Recognition of a DUF4279 domain-containing protein from Planococcaceae by a nanobody

Target sequence: MSSCTNIYCSLNFVSNEVVDLKEFRKDFQLYERLTWVKGDLQFPEYETSTRLESRITIRSEISENNDGESIINAFFEDLLQKKERLLQLKEIYSGEIFFEIIINLESDDSPIVRLQSPHLAFLTELDATLDSYVYDYKERA

Starting nanobody, numbered sequentially along the chain: QVQLQESGGGLVQAGGSLRLSCAASGNLPSYTTMGWYRQAPGKEREFVAAINYRGDTNYADSVKGRFTISRDNAKNTVYLQMNSLKPEDTAVYYCASYDPPYWGQGTQVTVSS

Folding the sequences together gives this model.
């Protein structure tokens, strides 16, 4: 059974400060696997190697079989409802925001990512960087 | 699916310099921290240096002032400039990504007296 092209996005909040993750968990569902606080151990087996920054990841659902636009729009709609909280946390922790759109290609699809004007305005208000990554998983013998 | 490939190791006299390179390929997120570790014969692998997405760095005390880690995001490559090399710096040097954790194959650095 072959996999289908999928799309997801994430908002990545990064700070050079130690952050209180509870302040983020109040309002956001964190993607915990990619969330840490400055000073946390990087590799447990190397106790002297620690994280240089705090990073909080909020990730969308993952589209399967096509509907990246719906996933992206839903994610932006949810984040927009929490805009003032994001701005507050950004001020408190001198945060930088990186918004990422990830496309995992599993076929000869030609997906389109489209951001609407309100979404672009939102990213601008956050002073966010927008990155798009395309990863090609098509089989090639 | 990420591969890390080190290069630039070799034989050098004490007091000399080498520059190691680590080219990353595959699904490596923009925010990941990259680092260098080393393992000398008969010793455990130890931390050397790390650099995050912003360019903030951290060094082991034994290399501070002599080694400099840097990165070139356009080439997806991390470097370790090693100056004032000592015989004690002799080791296999490994490039690592932190999240997700990947290791390179290692490159030998040998410093002769």
């Amino acid at each position: 059974m072959s996999s289908c092209t999928n799309i997801y996005c994430s908002l990545n909040f990064v700070s050079n400060e130690v952050v209180d993750l509870k302040e983020f968990r109040k309002d956001f569902q964190l993607y915990e696997r990619l969330t840490w606080v400055k000073g946390d151990l990087q590799f447990p087996e190397y106790e002297t190697s620690t994280r240089l920054e705090s990073r909080i990841t909020i990730r969308s659902e993952i589209s399967e079989n096509n509907d990246g636009e719906s996933i992206i729009n839903a994610f932006f709609e949810d984040l927009l409802q929490k805009k003032e909280r994001l701005l507050q946390l950004k001020e408190i922790y001198s945060g930088e925001i990186f918004f990422e759109i990830i496309i995992n290609l599993e076929s000869d699809d030609s997906p389109i990512v489209r951001l609407q004007s309100p979404h672009l305005a939102f990213l601008t208000e956050l002073d966010a960087t927008l990155d798009s990554y395309v990863y090609d998983y098509k089989e090639r013998a | 699916q990420v591969q890390l490939q080190e290069s630039g190791g070799g034989l050098v006299q004490a007091g000399g310099s080498l520059r190691l390179s680590c080219a990353a390929s595959g699904n490596l997120p923009s925010y990941t921290t990259m680092g260098w570790y080393r393992q000398a014969p008969g010793k455990e692998r130890e931390f050397v240096a790390a650099i995050n997405y912003r360019g903030d760095t951290n060094y082991a005390d034994s290399v501070k002032g002599r080694f400099t880690i840097s990165r070139d995001n356009a080439k997806n490559t991390v470097y370790l400039q090693m100056n004032s090399l000592k015989p004690e710096d002799t080791a296999v040097y490994y490039c690592a990504s932190y999240d997700p954790p990947y290791w390179g194959q290692g490159t030998q650095v040998t410093v002769s007296s």

All structures and effects described here were computed rather than measured, and real binding may differ.

1. The first design combined Y31S in the binder's CDR1 with Y98G and D99W in CDR3. Tyr31 had packed against target Asn12, Arg55 and Glu100. Tyr98 had lain against target Gln42 and Phe43 and hydrogen-bonded to Ser49, while Asp99 had touched target Trp36 and formed a salt bridge with Arg51. When these changes were introduced, predicted binding held steady, and the starting nanobody remained the parent sequence. Ser31 hydrogen-bonded to target Arg55, the Gly98 backbone bonded to Arg51, and Trp99 covered Leu34, Trp36 and Arg55. These gains may have offset the lost tyrosine packing and salt bridge.

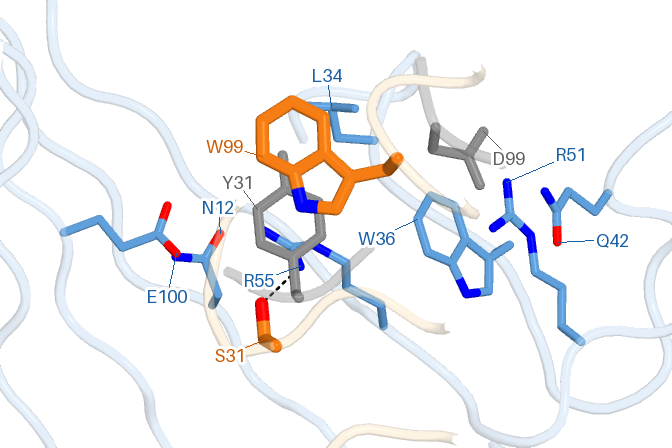
Y31S and D99W, with old side chains in gray and new ones in orange, near target Trp36, Arg51 and Arg55 in blue. These views use one predicted model apiece and draw its polar contacts as dashes; the discussion ignores those that don't recur across predictions.

2. The change A50T altered a CDR2 alanine that had only grazed target Leu52. With the binder carrying it, predicted affinity fell, and it was not kept. No reliable pose emerged. The branched threonine may have needed more room than the site offered, although no contacts were available to confirm this.

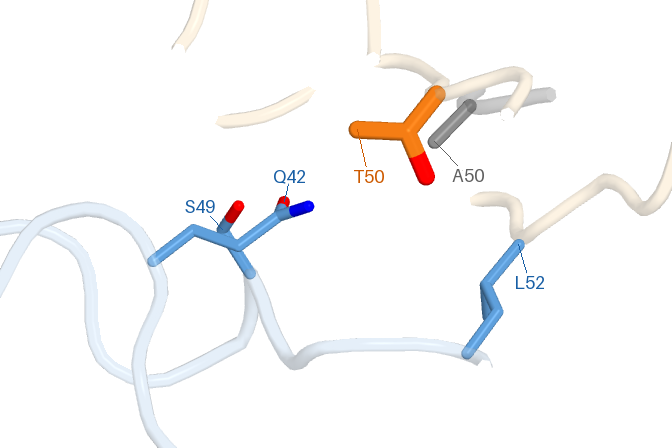
A50T with target Gln42, Ser49 and Leu52.

3. T57S removed a methyl group from another CDR2 residue in marginal contact with target Leu52. Its computed effect on binding was essentially null, and the parent sequence stood. Ser57 brushed the same leucine, and the backbone of binder Tyr98 gained a hydrogen bond to target Gln42. The methyl group appeared to contribute little.

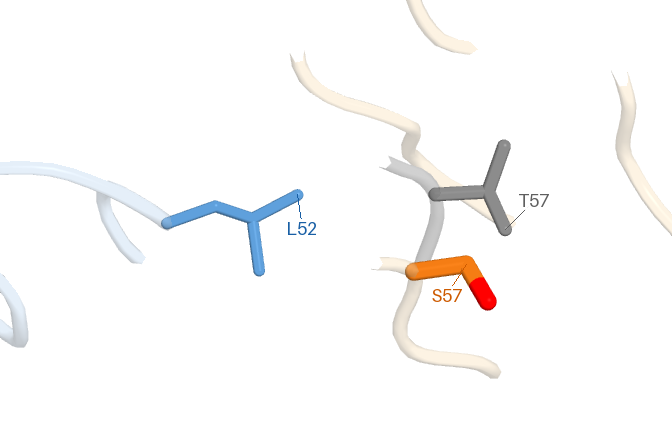
T57S beside target Leu52.

4. T57R placed a long, positively charged side chain at the same position near target Leu52. On its introduction, the model showed steady binding, so threonine was retained. Arg57 found no lasting partner, and binder Asn52 shifted its hydrogen bond from target Glu53 to Asn16. Tolerance of both serine and arginine suggested that position 57 lay at the margin of the interface.

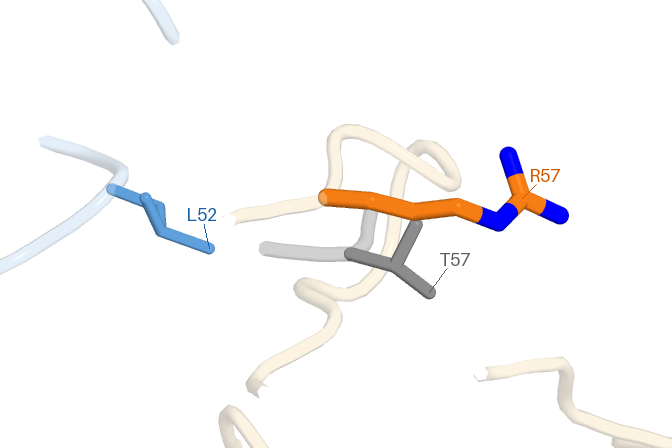
T57R beside target Leu52.

5. This design joined S30L and Y31E in CDR1 to Y98I in CDR3. Ser30 had lightly touched target Asp131 and Tyr133, Tyr31 had rested on Asn12, Arg55 and Glu100, and Tyr98 had engaged Gln42, Phe43 and Ser49. For a binder carrying all three, expected affinity fell sharply, and the set was discarded. The complex could not be placed with confidence. A glutamate near target Glu100 might have been repelled, but no single change could be assigned the loss.

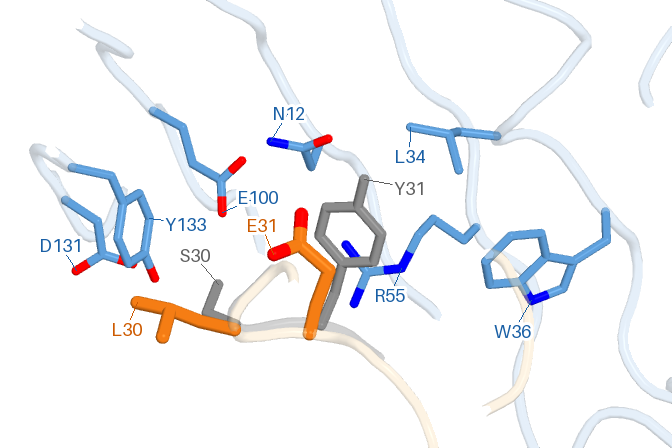
Y31E and S30L, laid onto the pose of the parent sequence, with target Arg55, Glu100, Asp131 and Tyr133.

6. L28F and Y31F in CDR1 were combined with T57I in CDR2. Leu28 had lacked a stable contact, Tyr31 had packed on target Asn12, Arg55 and Glu100, and Thr57 had skimmed Leu52. The predicted effect was neutral, and none was carried forward. Phe31 kept the tyrosine's partners and also reached target Val14 and Phe98, while Phe28 and Ile57 merely brushed Tyr133 and Leu52, respectively. The hydroxyl of Tyr31 seemed dispensable in this setting.

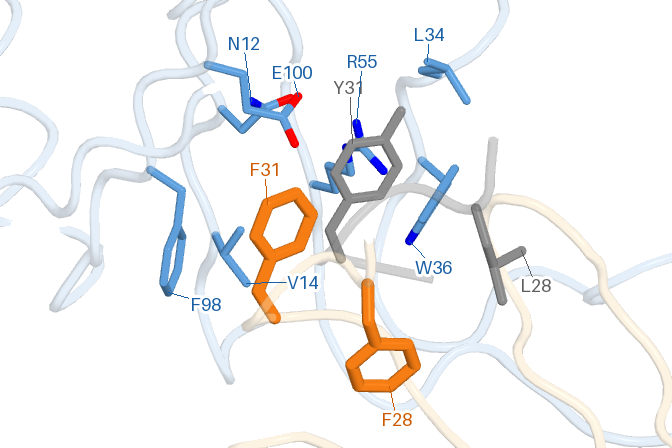
Y31F and L28F with target Asn12, Val14, Arg55, Phe98 and Glu100.

7. Y31V alone replaced the ring that had lain against target Asn12, Arg55 and Glu100 with a small, branched side chain. With valine introduced, predicted binding was tighter, and this design became the parent sequence. Val31 packed on target Val14 and Phe98. Binder Ser30 also reached that phenylalanine, and binder Gln1 packed on target Tyr135 and bonded to the backbone of Asp136. A compact nonpolar residue probably let CDR1 settle against this hydrophobic part of the target's strands.

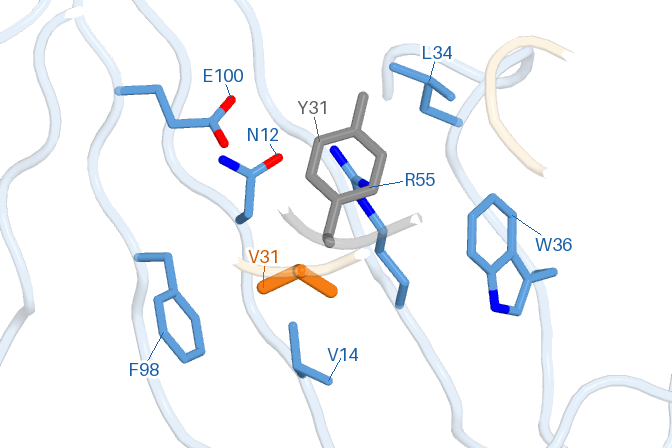
Y31V with target Val14, Arg55, Phe98 and Glu100.

8. Y53L altered a CDR2 tyrosine that had packed on target Val14 and Phe98 and hydrogen-bonded to Glu96. When the binder carried leucine, its computed affinity dropped steeply, and tyrosine was kept. No dependable pose was found. Leucine is nonpolar but lacks both the flat ring and the hydroxyl, so this site seemed to need more than hydrophobic bulk.

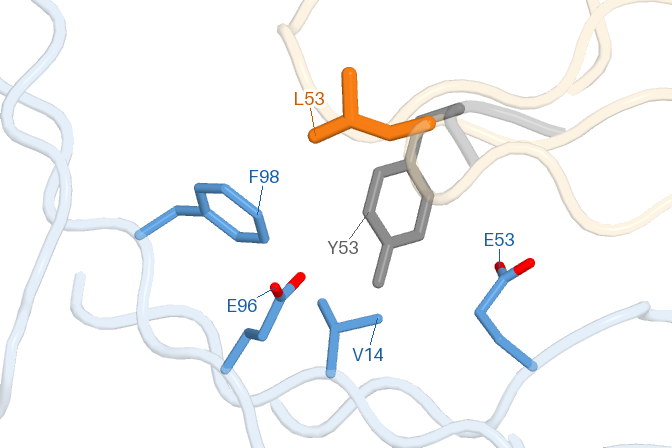
Y53L with target Val14, Glu96 and Phe98.

9. Y98L made the same substitution in CDR3, where the tyrosine in the current parent sequence packed on target Gln42 and Phe43. The modelled effect on binding was favorable, and the change joined Y31V in the parent sequence. Leu98 preserved both contacts. Binder Asp99 gained a hydrogen bond to target Gln42, and the backbone of framework Arg45 gained one to target Tyr46. The smaller side chain may have let the binder sit more closely against this target loop.

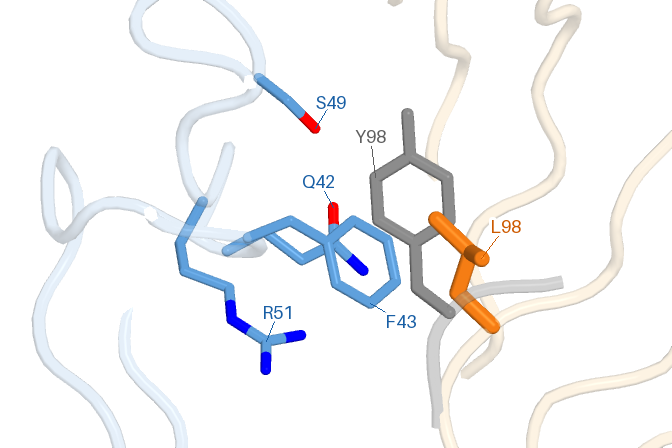
Y98L with target Gln42, Phe43, Ser49 and Arg51.

10. This design combined Y53R and R54N in CDR2 with P101L in CDR3. Tyr53 had engaged target Val14, Phe98 and Glu96, Arg54 had packed on Asn16 and formed a salt bridge with Glu96, and Pro101 had made no consistent contact. Introducing the three gave looser predicted binding, and they were set aside. Arg53 paired with target Glu96 and lay on Phe98, and Leu101 reached Phe43, but Asn54 scarcely met Asn16 or Glu96. The salt bridge had effectively moved by one residue while packing around it was lost, which may have explained the decline.

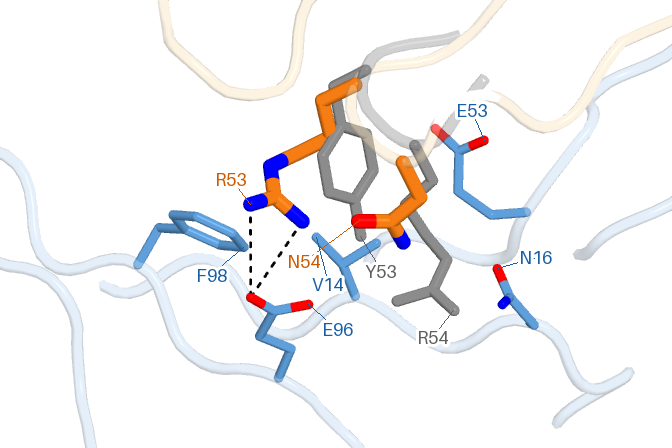
Y53R and R54N with target Val14, Asn16, Glu96 and Phe98.

11. S30V in CDR1 was combined with N52V and R54H in CDR2. Ser30 had packed on target Phe98 and hydrogen-bonded to Asp131 and Tyr133. Asn52 had touched target Leu52 and bonded to Glu53, and Arg54 had engaged Asn16 and Glu96. With the binder carrying these changes, expected affinity fell greatly, and the parent sequence was unchanged. The model gave no trustworthy pose. Each change removed or weakened a polar partner for a target carboxylate, a plausible shared cause, though their separate costs were unknown.

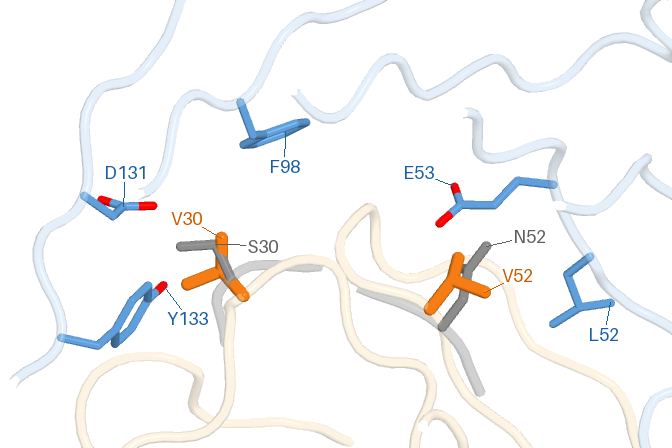
S30V and N52V with target Leu52, Glu53, Asp131 and Tyr133.

12. Y53R was next made alone, replacing the tyrosine that had contacted target Val14, Phe98 and Glu96. Its predicted effect was unfavorable, and it was not adopted. Arg53 formed a salt bridge with target Glu96 and packed on Phe98, but it missed Val14, and binder Ser30 lost a hydrogen bond to target Tyr133. In this background the added charge apparently did not repay the loss of the ring. This change may therefore also have contributed to the result of design 10.

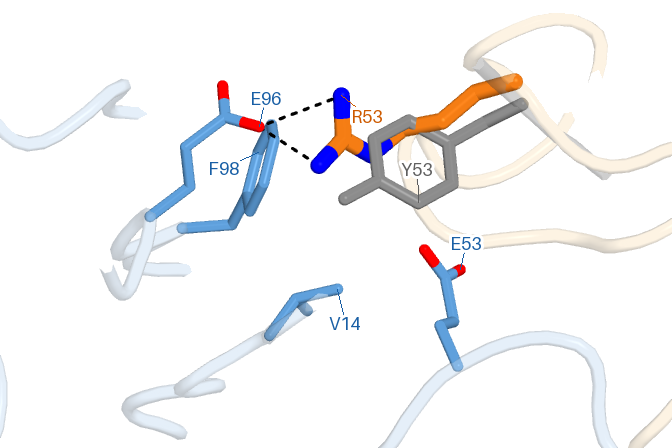
Y53R with target Val14, Glu53, Glu96 and Phe98.

13. P100Y replaced a CDR3 proline that had no persistent contact with the target. Once tyrosine was introduced, computed binding stayed about level, and the parent sequence stood. Tyr100 packed on target Leu34, binder Asp99 formed a salt bridge with target Arg55, and binder Pro101 reached target Phe43. In CDR1, Pro29 gained packing on target Tyr133, but Asn27 and Ser30 lost hydrogen bonds. Gains in one loop seemed to be paid for in the other.

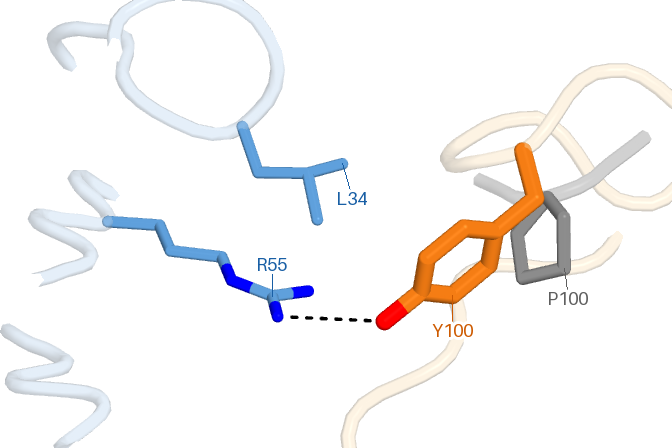
P100Y with target Leu34 and Arg55.

14. D56Y exchanged a CDR2 aspartate that had rested on target Leu52 for an aromatic residue. For the binder carrying it, predicted affinity fell markedly, and aspartate was retained. Tyr56 lay on target Asn16 instead, and binder Arg54 lost its own packing there. Binder Gln1 and Ser30 also lost packing on target Tyr135 and Phe98, respectively. The large ring probably displaced its neighbor and disturbed the fit farther away.

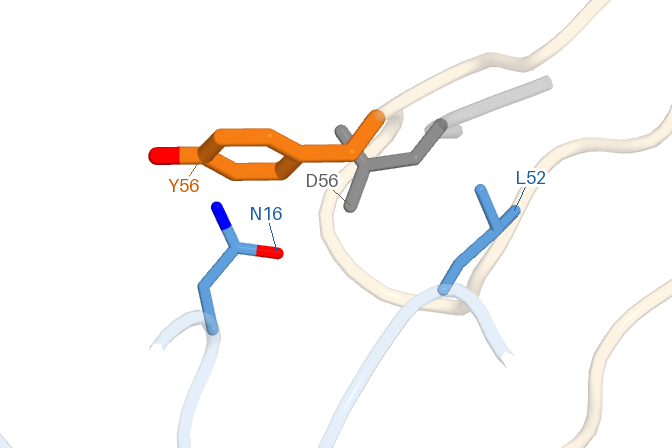
D56Y with target Asn16 and Leu52.

15. I51Y enlarged a CDR2 residue that had made only glancing contact with target Leu52. The computed effect on binding was adverse, and the change was dropped. Tyr51 made no stable contact with the target. Some packing appeared elsewhere, but binder Asp99 lost its hydrogen bond to target Gln42. The contacts did not clearly explain the result, though the extra bulk may have strained the loop.

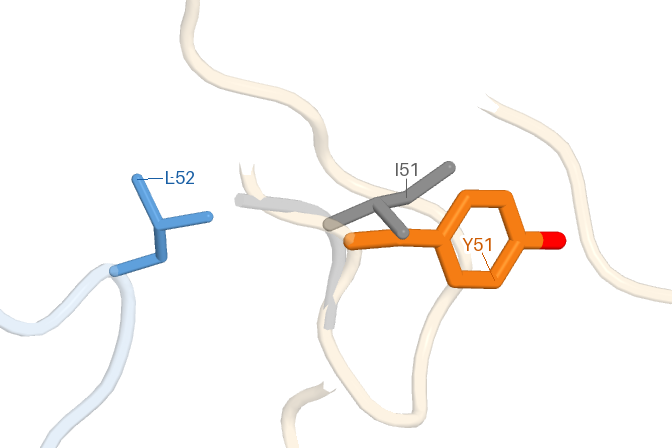
I51Y near target Leu52.

16. This design combined I51G and Y53R in CDR2 with P100Y in CDR3. Ile51 had grazed target Leu52, Tyr53 had engaged Val14, Phe98 and Glu96, and Pro100 had lacked a regular partner. When the three were introduced together, predicted binding tightened, and all entered the parent sequence. Gly51 still only brushed target Leu52, Arg53 packed on Phe98, and Tyr100 packed on Leu34. Binder Val2, Pro29 and Asn52 gained packing on target Tyr135, Tyr133 and Glu53, respectively, while some earlier contacts of Gln1, Asn27 and Ser30 were lost. Since Y53R alone had been unfavorable and P100Y neutral, the changes probably depended on one another. Glycine may have freed CDR2 to accommodate the arginine, but I51G was never tested alone.

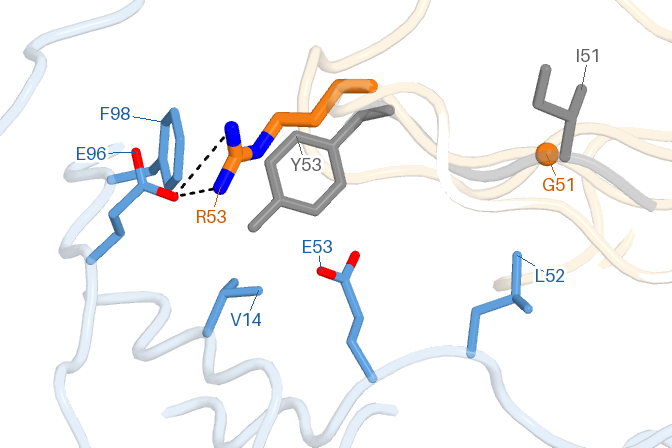
Y53R and I51G with target Val14, Leu52, Glu96 and Phe98.

17. R53M replaced the new arginine, which packed on target Phe98, with a long but uncharged side chain. With the binder carrying methionine, modelled affinity fell, and arginine stayed. Met53 retained the contact with target Phe98, while binder Val31 moved from target Val14 to Arg55. These small shifts explained little. However, methionine, like leucine earlier, offered no polar group to nearby target Glu96, whereas tyrosine and arginine both did.

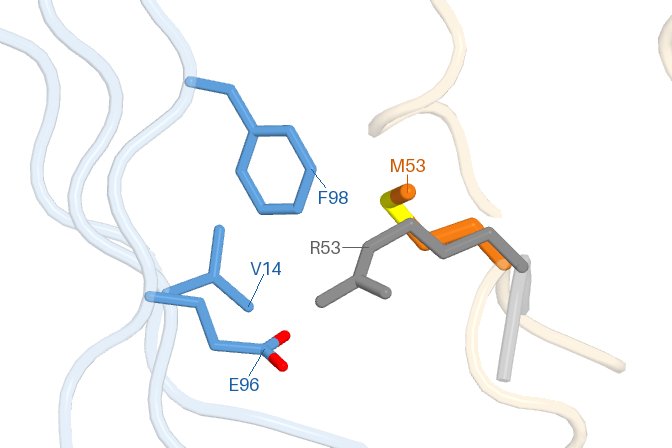
R53M with target Val14, Glu96 and Phe98.

18. P101L altered a CDR3 proline that by now packed on target Phe43. Its predicted effect on binding was favorable, and it was kept. Leu101 lay against the same phenylalanine. Binder Asn27 packed on target Tyr135 and regained a hydrogen bond to the backbone of Val134, and the backbone of binder Val31 bonded to target Arg55, although Val2 and Val31 each gave up some packing. Leucine may have fitted the aromatic ring better or relaxed CDR3, a benefit possibly masked by its companion changes in design 10.

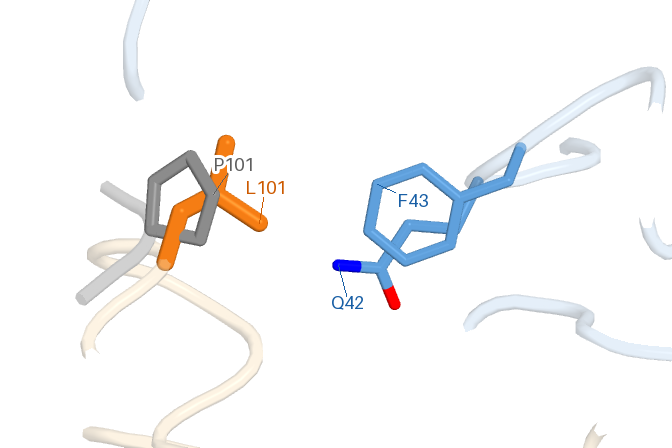
P101L with target Gln42 and Phe43.

Design 18 was the best overall, carrying Y31V, I51G, Y53R, Y98L, P100Y and P101L. It had a confidently modelled interface and was predicted to bind far better than the starting nanobody.

Final sequence: QVQLQESGGGLVQAGGSLRLSCAASGNLPSVTTMGWYRQAPGKEREFVAAGNRRGDTNYADSVKGRFTISRDNAKNTVYLQMNSLKPEDTAVYYCASLDYLYWGQGTQVTVSS

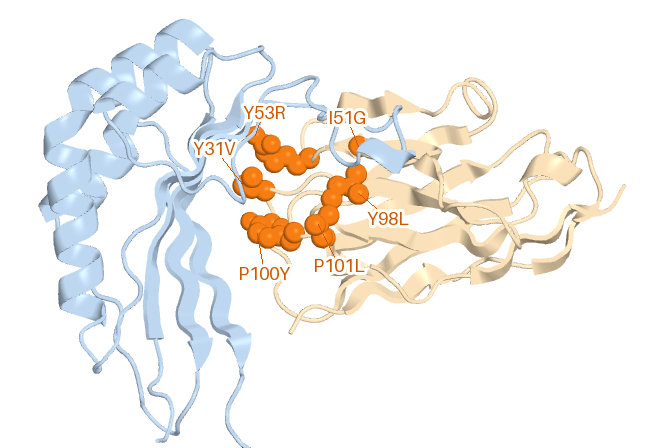
The whole final complex, with the target in pale blue, the binder in pale orange, and side chains that differ from the start as orange spheres.

The predictions favored a binder that engaged the target with all three loops. In CDR1, a compact nonpolar Val31 lay on target Phe98 and Arg55, and a small polar Ser30 bonded to target Asp131. Asn27 and Pro29 covered target Tyr133, with Asn27 also reaching Tyr135 and the backbone of Val134.

In CDR2, the model favored polar partners for the target's acidic residues. In the final complex, binder Asn52 bonded to target Glu53, Arg54 formed salt bridges with both Glu53 and Glu96, and Arg53 paired with Glu96 while packing on Phe98. Position 53 seemed to need both packing and a polar tip, and arginine was preferred to tyrosine only in the company of Gly51 and Tyr100.

In CDR3, leucines were favored at positions 98 and 101, against target Gln42 and Phe43, respectively, with binder framework residues Tyr37 and Trp103 also resting on that phenylalanine. Binder Tyr100 covered target Leu34 and bonded to Arg55. Asp99 touched target Trp36 and formed a salt bridge with Arg55, despite lying near the like charge of Glu53.

The predictions disfavored leucine or methionine at binder position 53, threonine at 50, and tyrosine at 51 or 56. Combinations that removed Ser30 or Arg54 also fared poorly, whereas position 57 tolerated every side chain tried and offered no evident gain.